# Binder variants against a YbaK/aminoacyl-tRNA synthetase-associated domain protein

The target was a YbaK/aminoacyl-tRNA synthetase-associated domain-containing protein from Actinomycetes.

Target sequence: MSGPTPAQILEAAGVPFSSFPHAPIRTYEDIERELALPAERLLKTLAFRAEDRFVLVSMPMLLPAGYGKIAKAAGVSRSKLRRAGEDDLAVLGMAPGGISPLTEVADRTVVFHPSVPEMGKVYCGSGRDDVTIEVDAAALVELVKPVITDVAN

Starting binder sequence: MEKIKKLLAAAKAGLDPETAFRQLVAINLEQPDLQDTKEFKELQDYIMKKAVKKYPQRKKIFKKKQ

Co-folded model of the target and the binder:
């Protein structure tokens, strides 16, 4: 039995959200085309493996991820931090274009950039590459209870 | 490094600052070790200043340690 989807997690928590279907997203260019939305509303999530656990990092789309800072937040050396591959994403139940901070996988660390709580309504991954979720960022922070630290380069 | 130089030239030649910043983020994703170079940091600062000036609504996103 796979764990709940991001939408199911939001539903169970009573957090209001909207879902937006679109063509599959695989590249940054696809994001611009399919989600023609203000960039300041776009929340990206990157998935990593750090030794034996997942590290999920959410931040504004326009900020470059600082890999050294992410490794520090995860408590590992940078050499131990690697981008999640397809097998890793299958464990999370997520497509590459749909990576989300909303998961119940037990061995995880979720990190949000400090700007995220102030973003207002944001667009984030749904687990699927063809659906995007709109949700209030402060509600997302309250639900996820992430480590909040500067992980931008 | 070649992508960094090309992007800087495009940014100086008038490439829209938001488009330039999205390309910088893509370079960072594809070649993450470049983020530690002086060239990448200088390019990021250049584009960020242009983006904030043209798109003031982006100020909150771009506020990092100054």
């Amino acid at each position: 039995m796979s764990g709940p989807t991001p939408a199911q997690i939001l539903e169970a928590a009573g957090v209001p959200f909207s879902s937006f279907p679109h063509a599959p997203i695989r590249t940054y260019e696809d994001i611009e085309r399919e989600l023609a939305l203000p960039a300041e509303r776009l929340l990206k999530t990157l998935a990593f493996r750090a030794e034996d656990r997942f590290v999920l990092v959410s931040m504004p789309m326009l900020l470059p991820a600082g890999y050294g800072k992410i490794a520090k937040a995860a408590g590992v050396s940078r050499s131990k931090l690697r981008r999640a591959g397809e097998d890793d994403l299958a464990v999370l139940g997520m497509a590459p274009g749909g990576i989300s901070p909303l998961t119940e996988v037990a061995d995880r660390t979720v990190v949000f950039h400090p700007s995220v709580p102030e973003m207002g309504k944001v667009y984030c991954g749904s687990g699927r590459d063809d659906v995007t979720i709109e949700v209030d960022a402060a509600a997302l922070v309250e639900l996820v209870k992430p480590v909040i630290t500067d992980v931008a380069n | 490094m070649e992508k960094i130089k090309k992007l800087l030239a495009a940014a100086k030649a008038g490439l829209d600052p938001e488009t330039a910043f999205r390309q910088l983020v893509a370079i960072n994703l594809e070649q993450p070790d470049l983020q530690d170079t002086k060239e990448f940091k200088e390019l990021q600062d250049y584009i960020m200043k242009k983006a904030v000036k043209k798109y003031p609504q982006r100020k909150k996103i771009f506020k990092k340690k100054q």

All structures and binding outcomes described here were predicted by computation rather than measured.

## The central helix and its flanking contacts

The first step changed the binder's glutamate 18 to asparagine and valine 25 to proline, and was expected to weaken binding greatly. Glu18 had only grazed target Ala39, whereas Val25, in helix 2, had rested against target Tyr28, Leu62 and Pro64. The variant could not be placed reliably on the target. Proline may have distorted the helix, although its effect was not isolated.

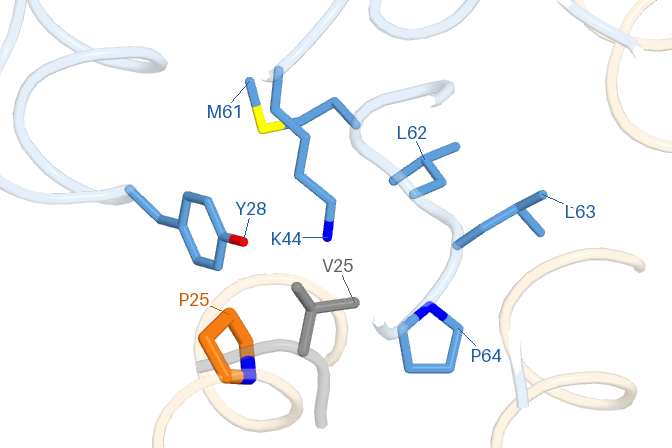
Valine 25 to proline, with the old side chain gray, the new one orange and target residues, including Tyr28, Leu62 and Pro64, blue. In every panel, a dashed line is a polar contact in that particular model; the discussion ignores those that don't recur across predictions.

For arginine 22 to methionine with glutamine 35 to glutamate, the predicted verdict was worse binding. Binder Arg22 had formed a salt bridge with target Glu32, and Gln35, in helix 3, had hydrogen-bonded to the backbone of target Ala65 and Tyr67. No dependable complex emerged. Methionine lacks arginine's charge and glutamate lacks glutamine's hydrogen-bond donor, so either change could have contributed.

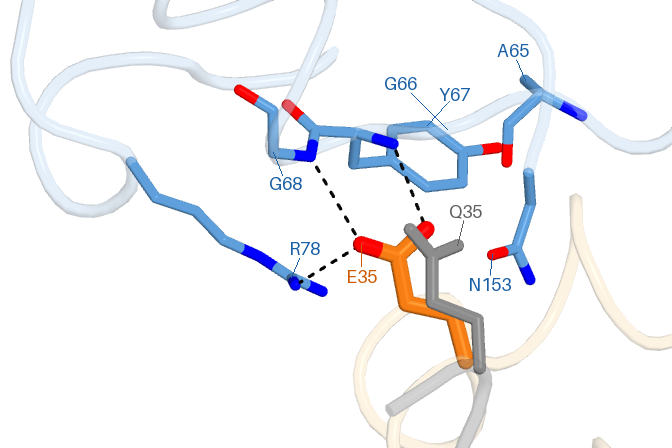
Glutamine 35 to glutamate, near target Ala65, Gly66, Tyr67 and Asn153.

Checked in silico, glutamine 35 to isoleucine with glutamine 44 to methionine looked like a large downgrade. Binder Gln44, in helix 4, had hydrogen-bonded to target Asn153. Both replacements were nonpolar and could not make the glutamines' side-chain hydrogen bonds. That was a plausible cause, though the variant's position was too uncertain to show new contacts.

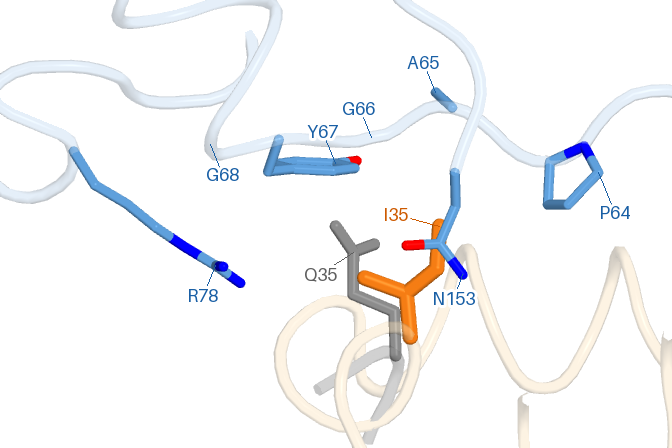
Glutamine 35 to isoleucine, overlaid on the earlier pose beside target Ala65, Gly66 and Tyr67.

Changing phenylalanine 40 to glutamine and glutamine 44 to methionine was expected to weaken binding. Binder Phe40 had made only marginal contact with target Asn153, while methionine again removed the amide that bonded to that residue. With no trustworthy arrangement to inspect, the loss could not be assigned to either helix 4 change.

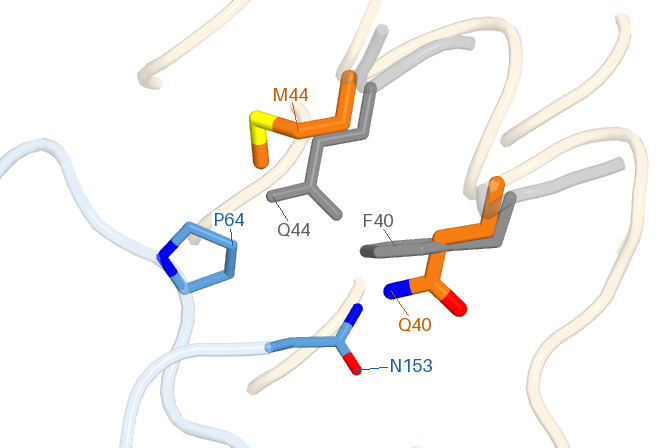
Phenylalanine 40 to glutamine and glutamine 44 to methionine, overlaid on the earlier pose near target Pro64 and Asn153.

The computed verdict on lysine 60 to phenylalanine with phenylalanine 62 to methionine was much worse binding. Binder Lys60, in helix 5, had brushed target Glu118, and Phe62, in the following loop, had lain against target Leu62. Losing that aromatic contact may have mattered, but the variant's placement was unresolved. The starting design remained the baseline.

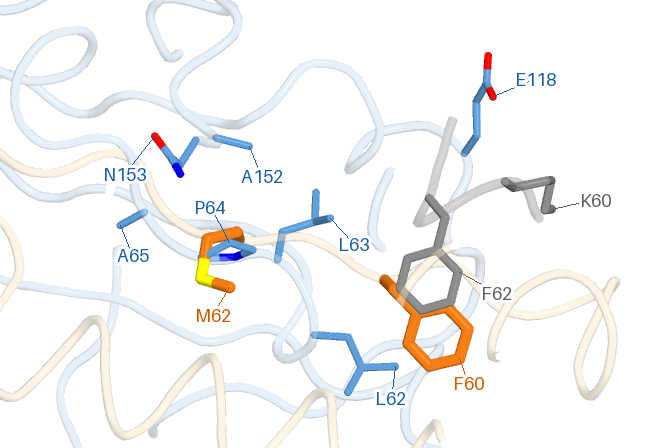
Lysine 60 to phenylalanine and phenylalanine 62 to methionine, overlaid on the earlier pose near target Leu62, Leu63 and Glu118.

In silico, leucine 29 to glutamate with arginine 58 to phenylalanine looked like an upgrade. Binder Leu29 had leaned on target Arg83; Glu29 formed salt bridges with target Lys44 and Arg83 and packed against target Tyr28 and Leu46. In helix 5, Phe58 exchanged a salt bridge to target Glu40 for nonpolar contact with target Ala39 and Leu62, and binder Phe62 also reached target Leu63. Both charge pairing and hydrophobic packing may have helped, and both changes entered the baseline.

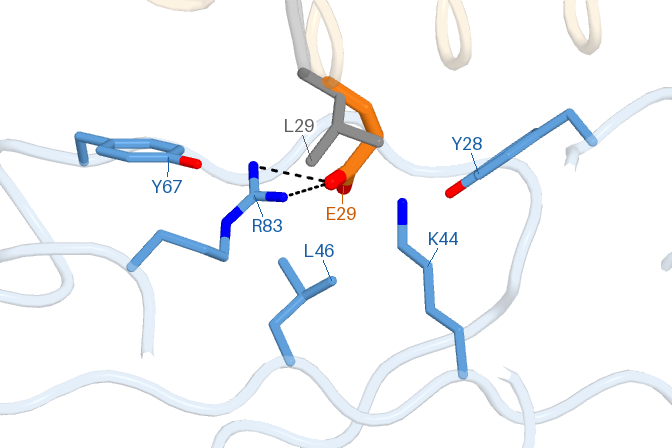
Leucine 29 to glutamate, among target Tyr28, Lys44, Leu46, Tyr67 and Arg83.

Changing valine 25 to lysine and glutamine 35 to isoleucine was expected to weaken binding sharply, and gave no reliable binding geometry. Lysine introduced a charge where the binder had covered target Tyr28, Leu62 and Pro64, while isoleucine removed the amide that bonded to the target backbone. Burying a charge and leaving backbone groups unpaired are both costly, so either could explain the result.

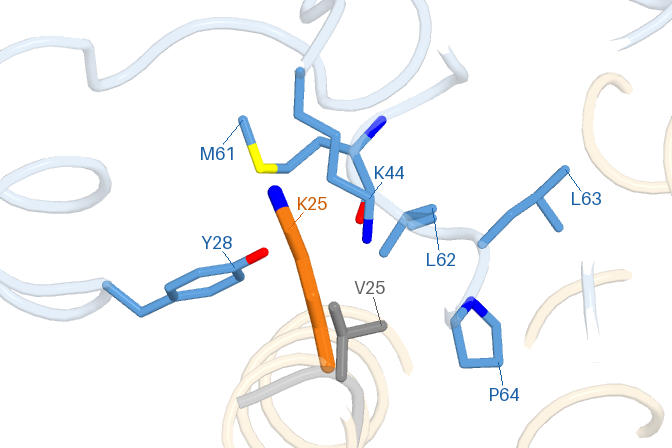
Valine 25 to lysine, overlaid on the earlier pose against target Tyr28, Leu62 and Pro64.

## The surface around target Tyr28 and Leu62

For arginine 22 to tryptophan alone, the predicted verdict was improved binding. In the current baseline, binder Arg22 had only skimmed the target and no longer formed its salt bridge. Trp22 settled against target Tyr28, Ile31, Glu32, Leu42, Met61 and Leu62, and binder Lys65 gained contact with target Asn153. The broad indole ring apparently filled this largely nonpolar site better than a flexible, charged chain. The change was carried forward.

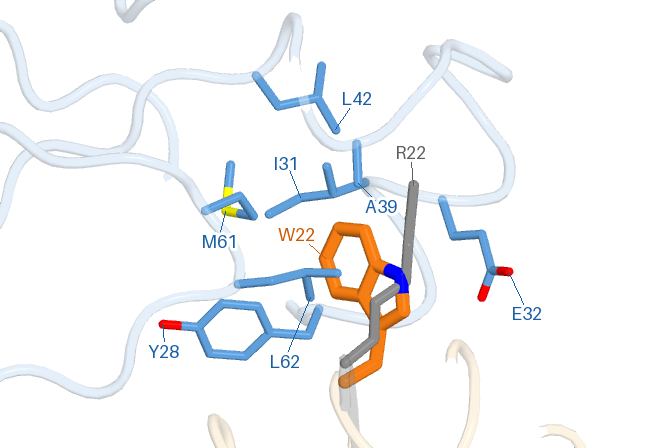
Arginine 22 to tryptophan, among target Tyr28, Ile31, Glu32, Leu42, Met61 and Leu62.

Checked computationally, glutamate 29 to aspartate looked like a downgrade. Binder Glu29 had contacted target Tyr28, Leu46 and Tyr67 and paired with target Arg83. Asp29 paired with target Lys44 instead and made new hydrogen bonds, but lost the packing on Leu46 and Tyr67. Binder Phe21 and Gln35 also lost packing. Since the charge was unchanged, glutamate's extra reach probably mattered in this baseline.

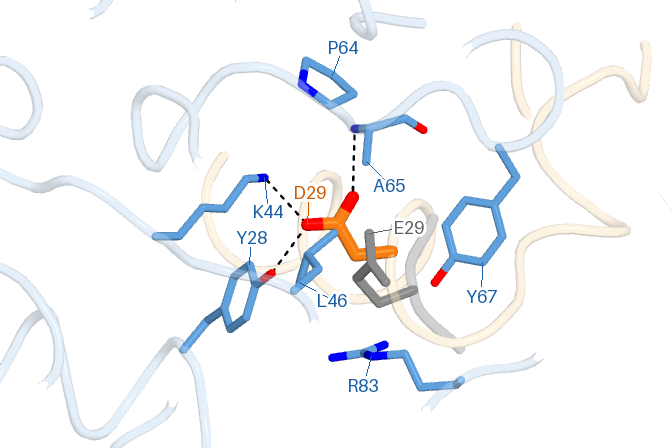
Glutamate 29 to aspartate, near target Tyr28, Lys44, Leu46, Tyr67 and Arg83.

Alanine 26 to threonine was expected to leave binding about as it was. Binder Ala26, in helix 2, had sat against target Tyr28, which Thr26 touched only lightly, and binder Lys65 lost its packing on target Asn153. The larger, branched side chain seemed to offer no advantage, and alanine stayed.

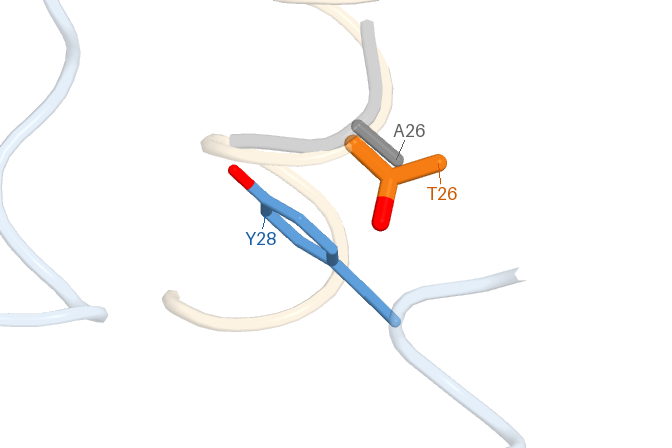
Alanine 26 to threonine, beside target Tyr28.

The modelled verdict on phenylalanine 21 to alanine with lysine 65 to tyrosine was greatly improved binding. Binder Ala21 kept contact with target Leu62 but gave up target Pro64, which binder Leu24 and Met48 now covered. Binder Phe58 also gained contact with target Glu40. In the terminal loop, binder Lys65 had hydrogen-bonded to the backbone of target Ala152 and Asn153 but lay near the like charge of target Lys69; Tyr65 merely brushed Asn153.

Removing the ring at binder position 21 may have let other side chains settle closer, and removing the charge may have eased repulsion. The contributions were not separated, and both changes joined the baseline.

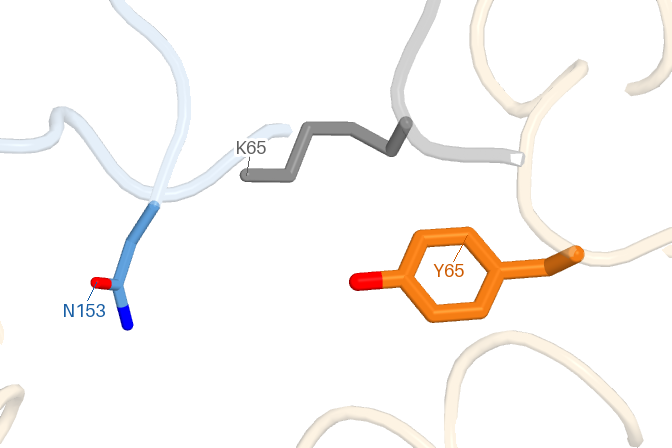
Lysine 65 to tyrosine near target Asn153, with the old binder overlaid on the new pose.

In silico, glutamate 18 to lysine with glutamate 29 to aspartate looked like a wash. Binder position 18 stayed at the fringe of target Leu62. Asp29 hydrogen-bonded to and packed against target Tyr28 and Tyr67, but lacked glutamate's contacts with target Leu46 and Arg83, while binder Val25 gained target Leu63. The retained Tyr67 packing, the altered baseline or Lys18 might explain why aspartate was tolerated this time. Neither change was kept.

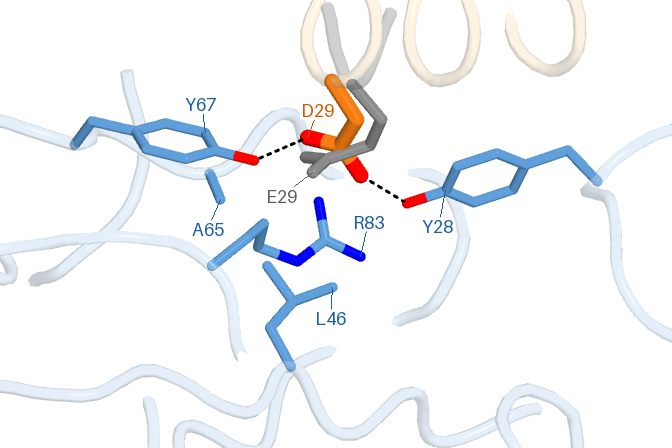
Glutamate 29 to aspartate, with target Tyr28, Leu46, Ala65, Tyr67 and Arg83.

## The rim and the patch around target Pro64

Changing proline 32 to leucine and phenylalanine 62 to methionine was expected to weaken binding severely. Binder Leu32, in helix 3, added target Phe48 to proline's contact with target Tyr67, while binder Met62 kept target Leu63 but lost target Leu62. The binder shifted, and its Trp22 came away from target Glu32, Leu42 and Leu62. New contacts elsewhere apparently did not compensate, though which change drove the shift was unclear.

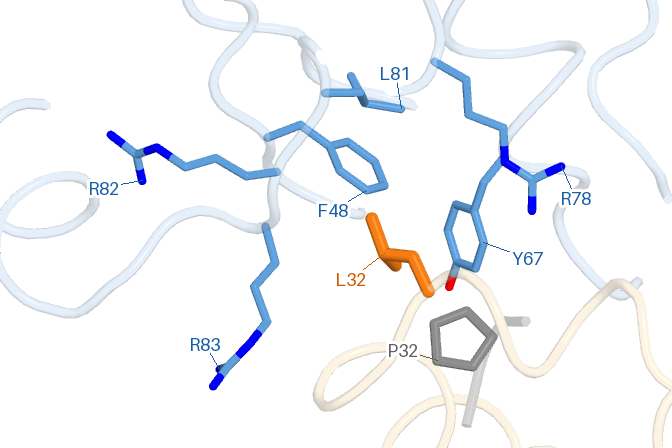
Proline 32 to leucine, near target Phe48, Tyr67 and Arg78.

For glutamate 18 to phenylalanine with tyrosine 65 to glutamate, the predicted verdict was far worse binding. Binder Phe18 packed against target Ala39 and Leu62, which glutamate had only grazed, whereas Glu65 lost tyrosine's light contact with target Asn153. Binder Lys64 gained a hydrogen bond to that residue's backbone, and binder Lys63 lost its salt bridge to target Glu118. These contacts did not explain so large a decline.

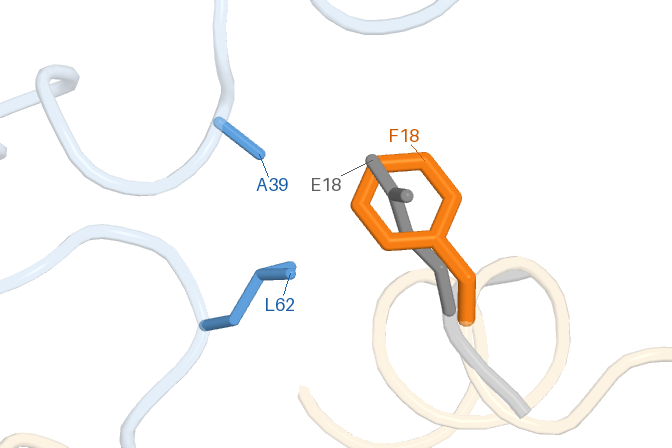
Glutamate 18 to phenylalanine, beside target Ala39 and Leu62.

Checked in silico, alanine 26 to serine looked neutral. Binder Ser26 preserved alanine's contact with target Tyr28, and binder Val25 picked up target Leu63. Together with the threonine result, this suggested that the position accepted a small hydroxyl-bearing residue without benefiting from it. The baseline kept alanine.

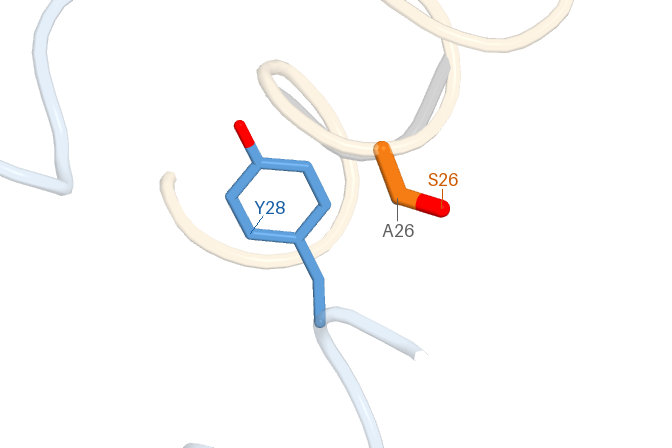
Alanine 26 to serine, beside target Tyr28.

Leucine 24 to tyrosine was expected to weaken binding greatly. Binder Leu24 had rested on target Pro64; Tyr24 instead lay against target Leu62 and hydrogen-bonded to its backbone. The binder moved and, despite some new contacts, its Ala21 and Trp22 lost target Leu62 and its Val25 lost target Pro64. The larger ring probably could not fit without displacing helix 2 from its hydrophobic seat.

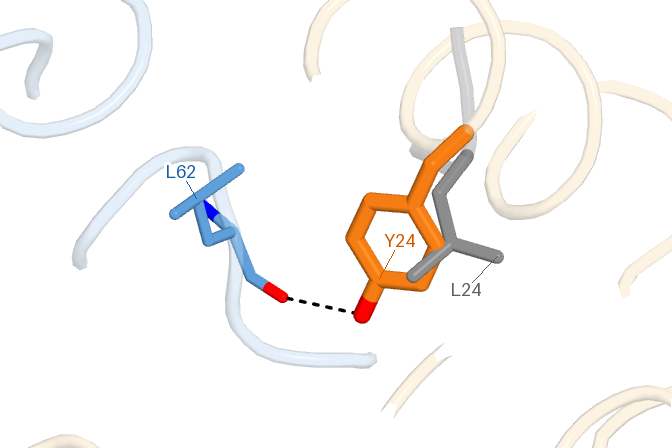
Leucine 24 to tyrosine near target Leu62, with the old binder overlaid on the new pose.

## Polar contacts at target Asn153, Glu118 and Ala65

The computed verdict on phenylalanine 40 to aspartate with lysine 63 to glutamine was much worse binding. Binder Asp40 turned a glancing contact with target Asn153 into a hydrogen bond, while Gln63 lost the salt bridge to target Glu118. Further away, binder Glu29 gained a hydrogen bond to target Tyr28 but lost target Leu46 and Tyr67. Both polar replacements of Phe40 had now accompanied predicted losses, so its ring may have supported the binder's own fold, although neither was tested alone.

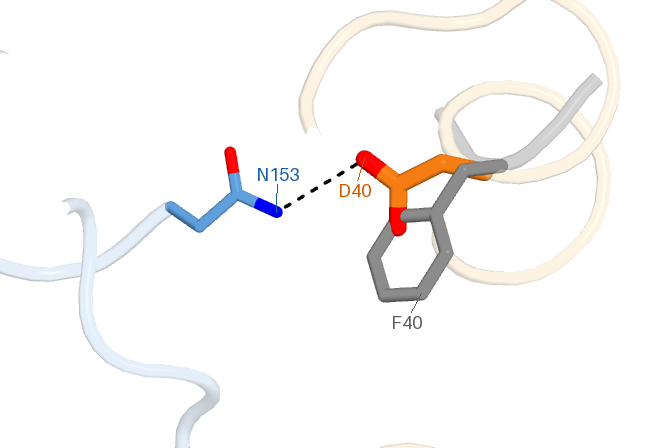
Phenylalanine 40 to aspartate, beside target Asn153.

Assessed computationally, lysine 63 to alanine looked like a wash and was not adopted. Binder Ala63 made no lasting contact in place of the salt bridge to target Glu118, and binder Ile61 lost contact with target Glu40. The bridge therefore seemed dispensable, making its loss an unlikely sole cause of the earlier declines. This pointed indirectly to Asp40 in the preceding step.

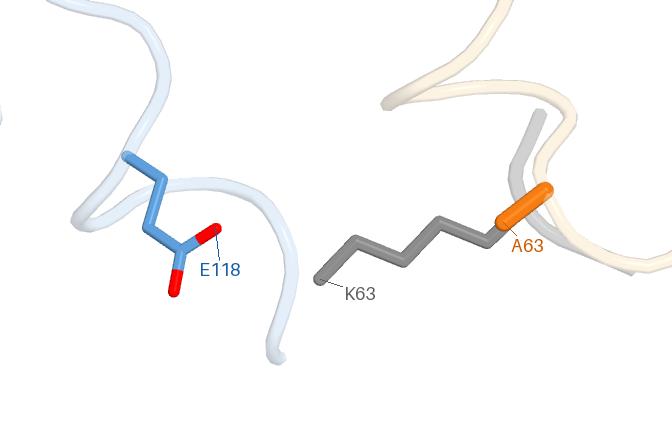
Lysine 63 to alanine, near target Glu118.

Changing alanine 26 to histidine and asparagine 28 to tyrosine was expected to weaken binding sharply. Binder Ala26 had fitted against target Tyr28, while binder Asn28 had touched target Pro64 and hydrogen-bonded to the backbone of target Ala65. The variant had no well-defined position on the target. Either ring could have crowded this closely packed face, and tyrosine also removed asparagine's amide.

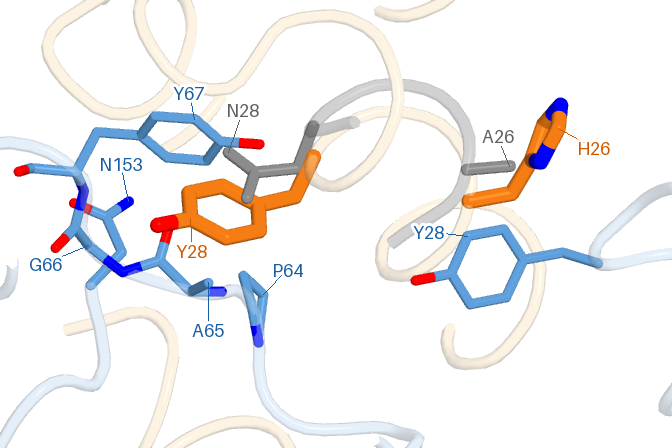
Alanine 26 to histidine and asparagine 28 to tyrosine, overlaid on the earlier pose near target Tyr28, Pro64 and Ala65.

## The interface as a whole

The best design combined phenylalanine 21 to alanine, arginine 22 to tryptophan, leucine 29 to glutamate, arginine 58 to phenylalanine and lysine 65 to tyrosine. It was predicted to bind far better than the starting design, with a confidently modelled interface.

Best binder sequence: MEKIKKLLAAAKAGLDPETAAWQLVAINEEQPDLQDTKEFKELQDYIMKKAVKKYPQFKKIFKKYQ

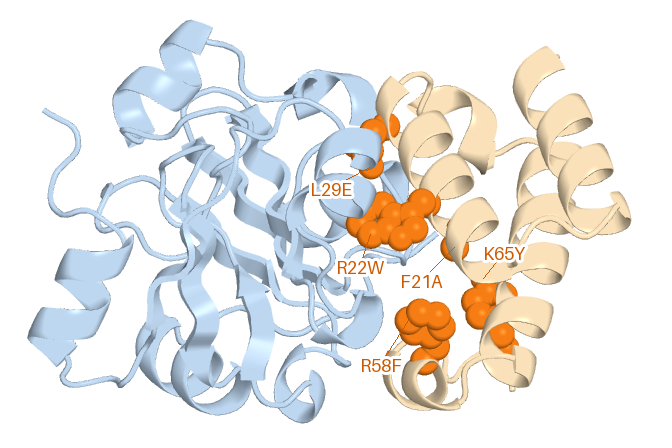
The whole final complex, with the target pale blue, the binder pale orange and side chains that differ from the start as orange spheres.

The predictions favored a binder whose helix 2 fitted closely over target Tyr28, Leu62 and Pro64. On that helix they favored a large aromatic at position 22, aliphatic residues at 24 and 25, and a small residue at 26. Glutamate at binder position 29 combined packing with a salt bridge to target Arg83, and the shorter aspartate at best matched it. Alanine at 21, phenylalanine at 58 and an uncharged tyrosine at 65 also belonged to favored designs, though each arrived with another change.

Around this core, the favored designs kept the binder's amides at Asn28, Gln35 and Gln44, which hydrogen-bonded to the target backbone around Ala65, Tyr67 and Asn153. They also retained binder Pro32, Phe40 and Phe62, although the evidence for all these residues came from paired changes. Binder Asp33 paired with target Arg78 but was never varied, whereas the charge of binder Lys63 appeared optional.

The predictions disfavored variants with proline or lysine at binder position 25, rings at 24, 26 or 28, a polar residue at 40, or loss of the backbone-binding amides. Added local contacts brought no predicted benefit when helix 2 lost part of its hold on target Leu62 or Pro64.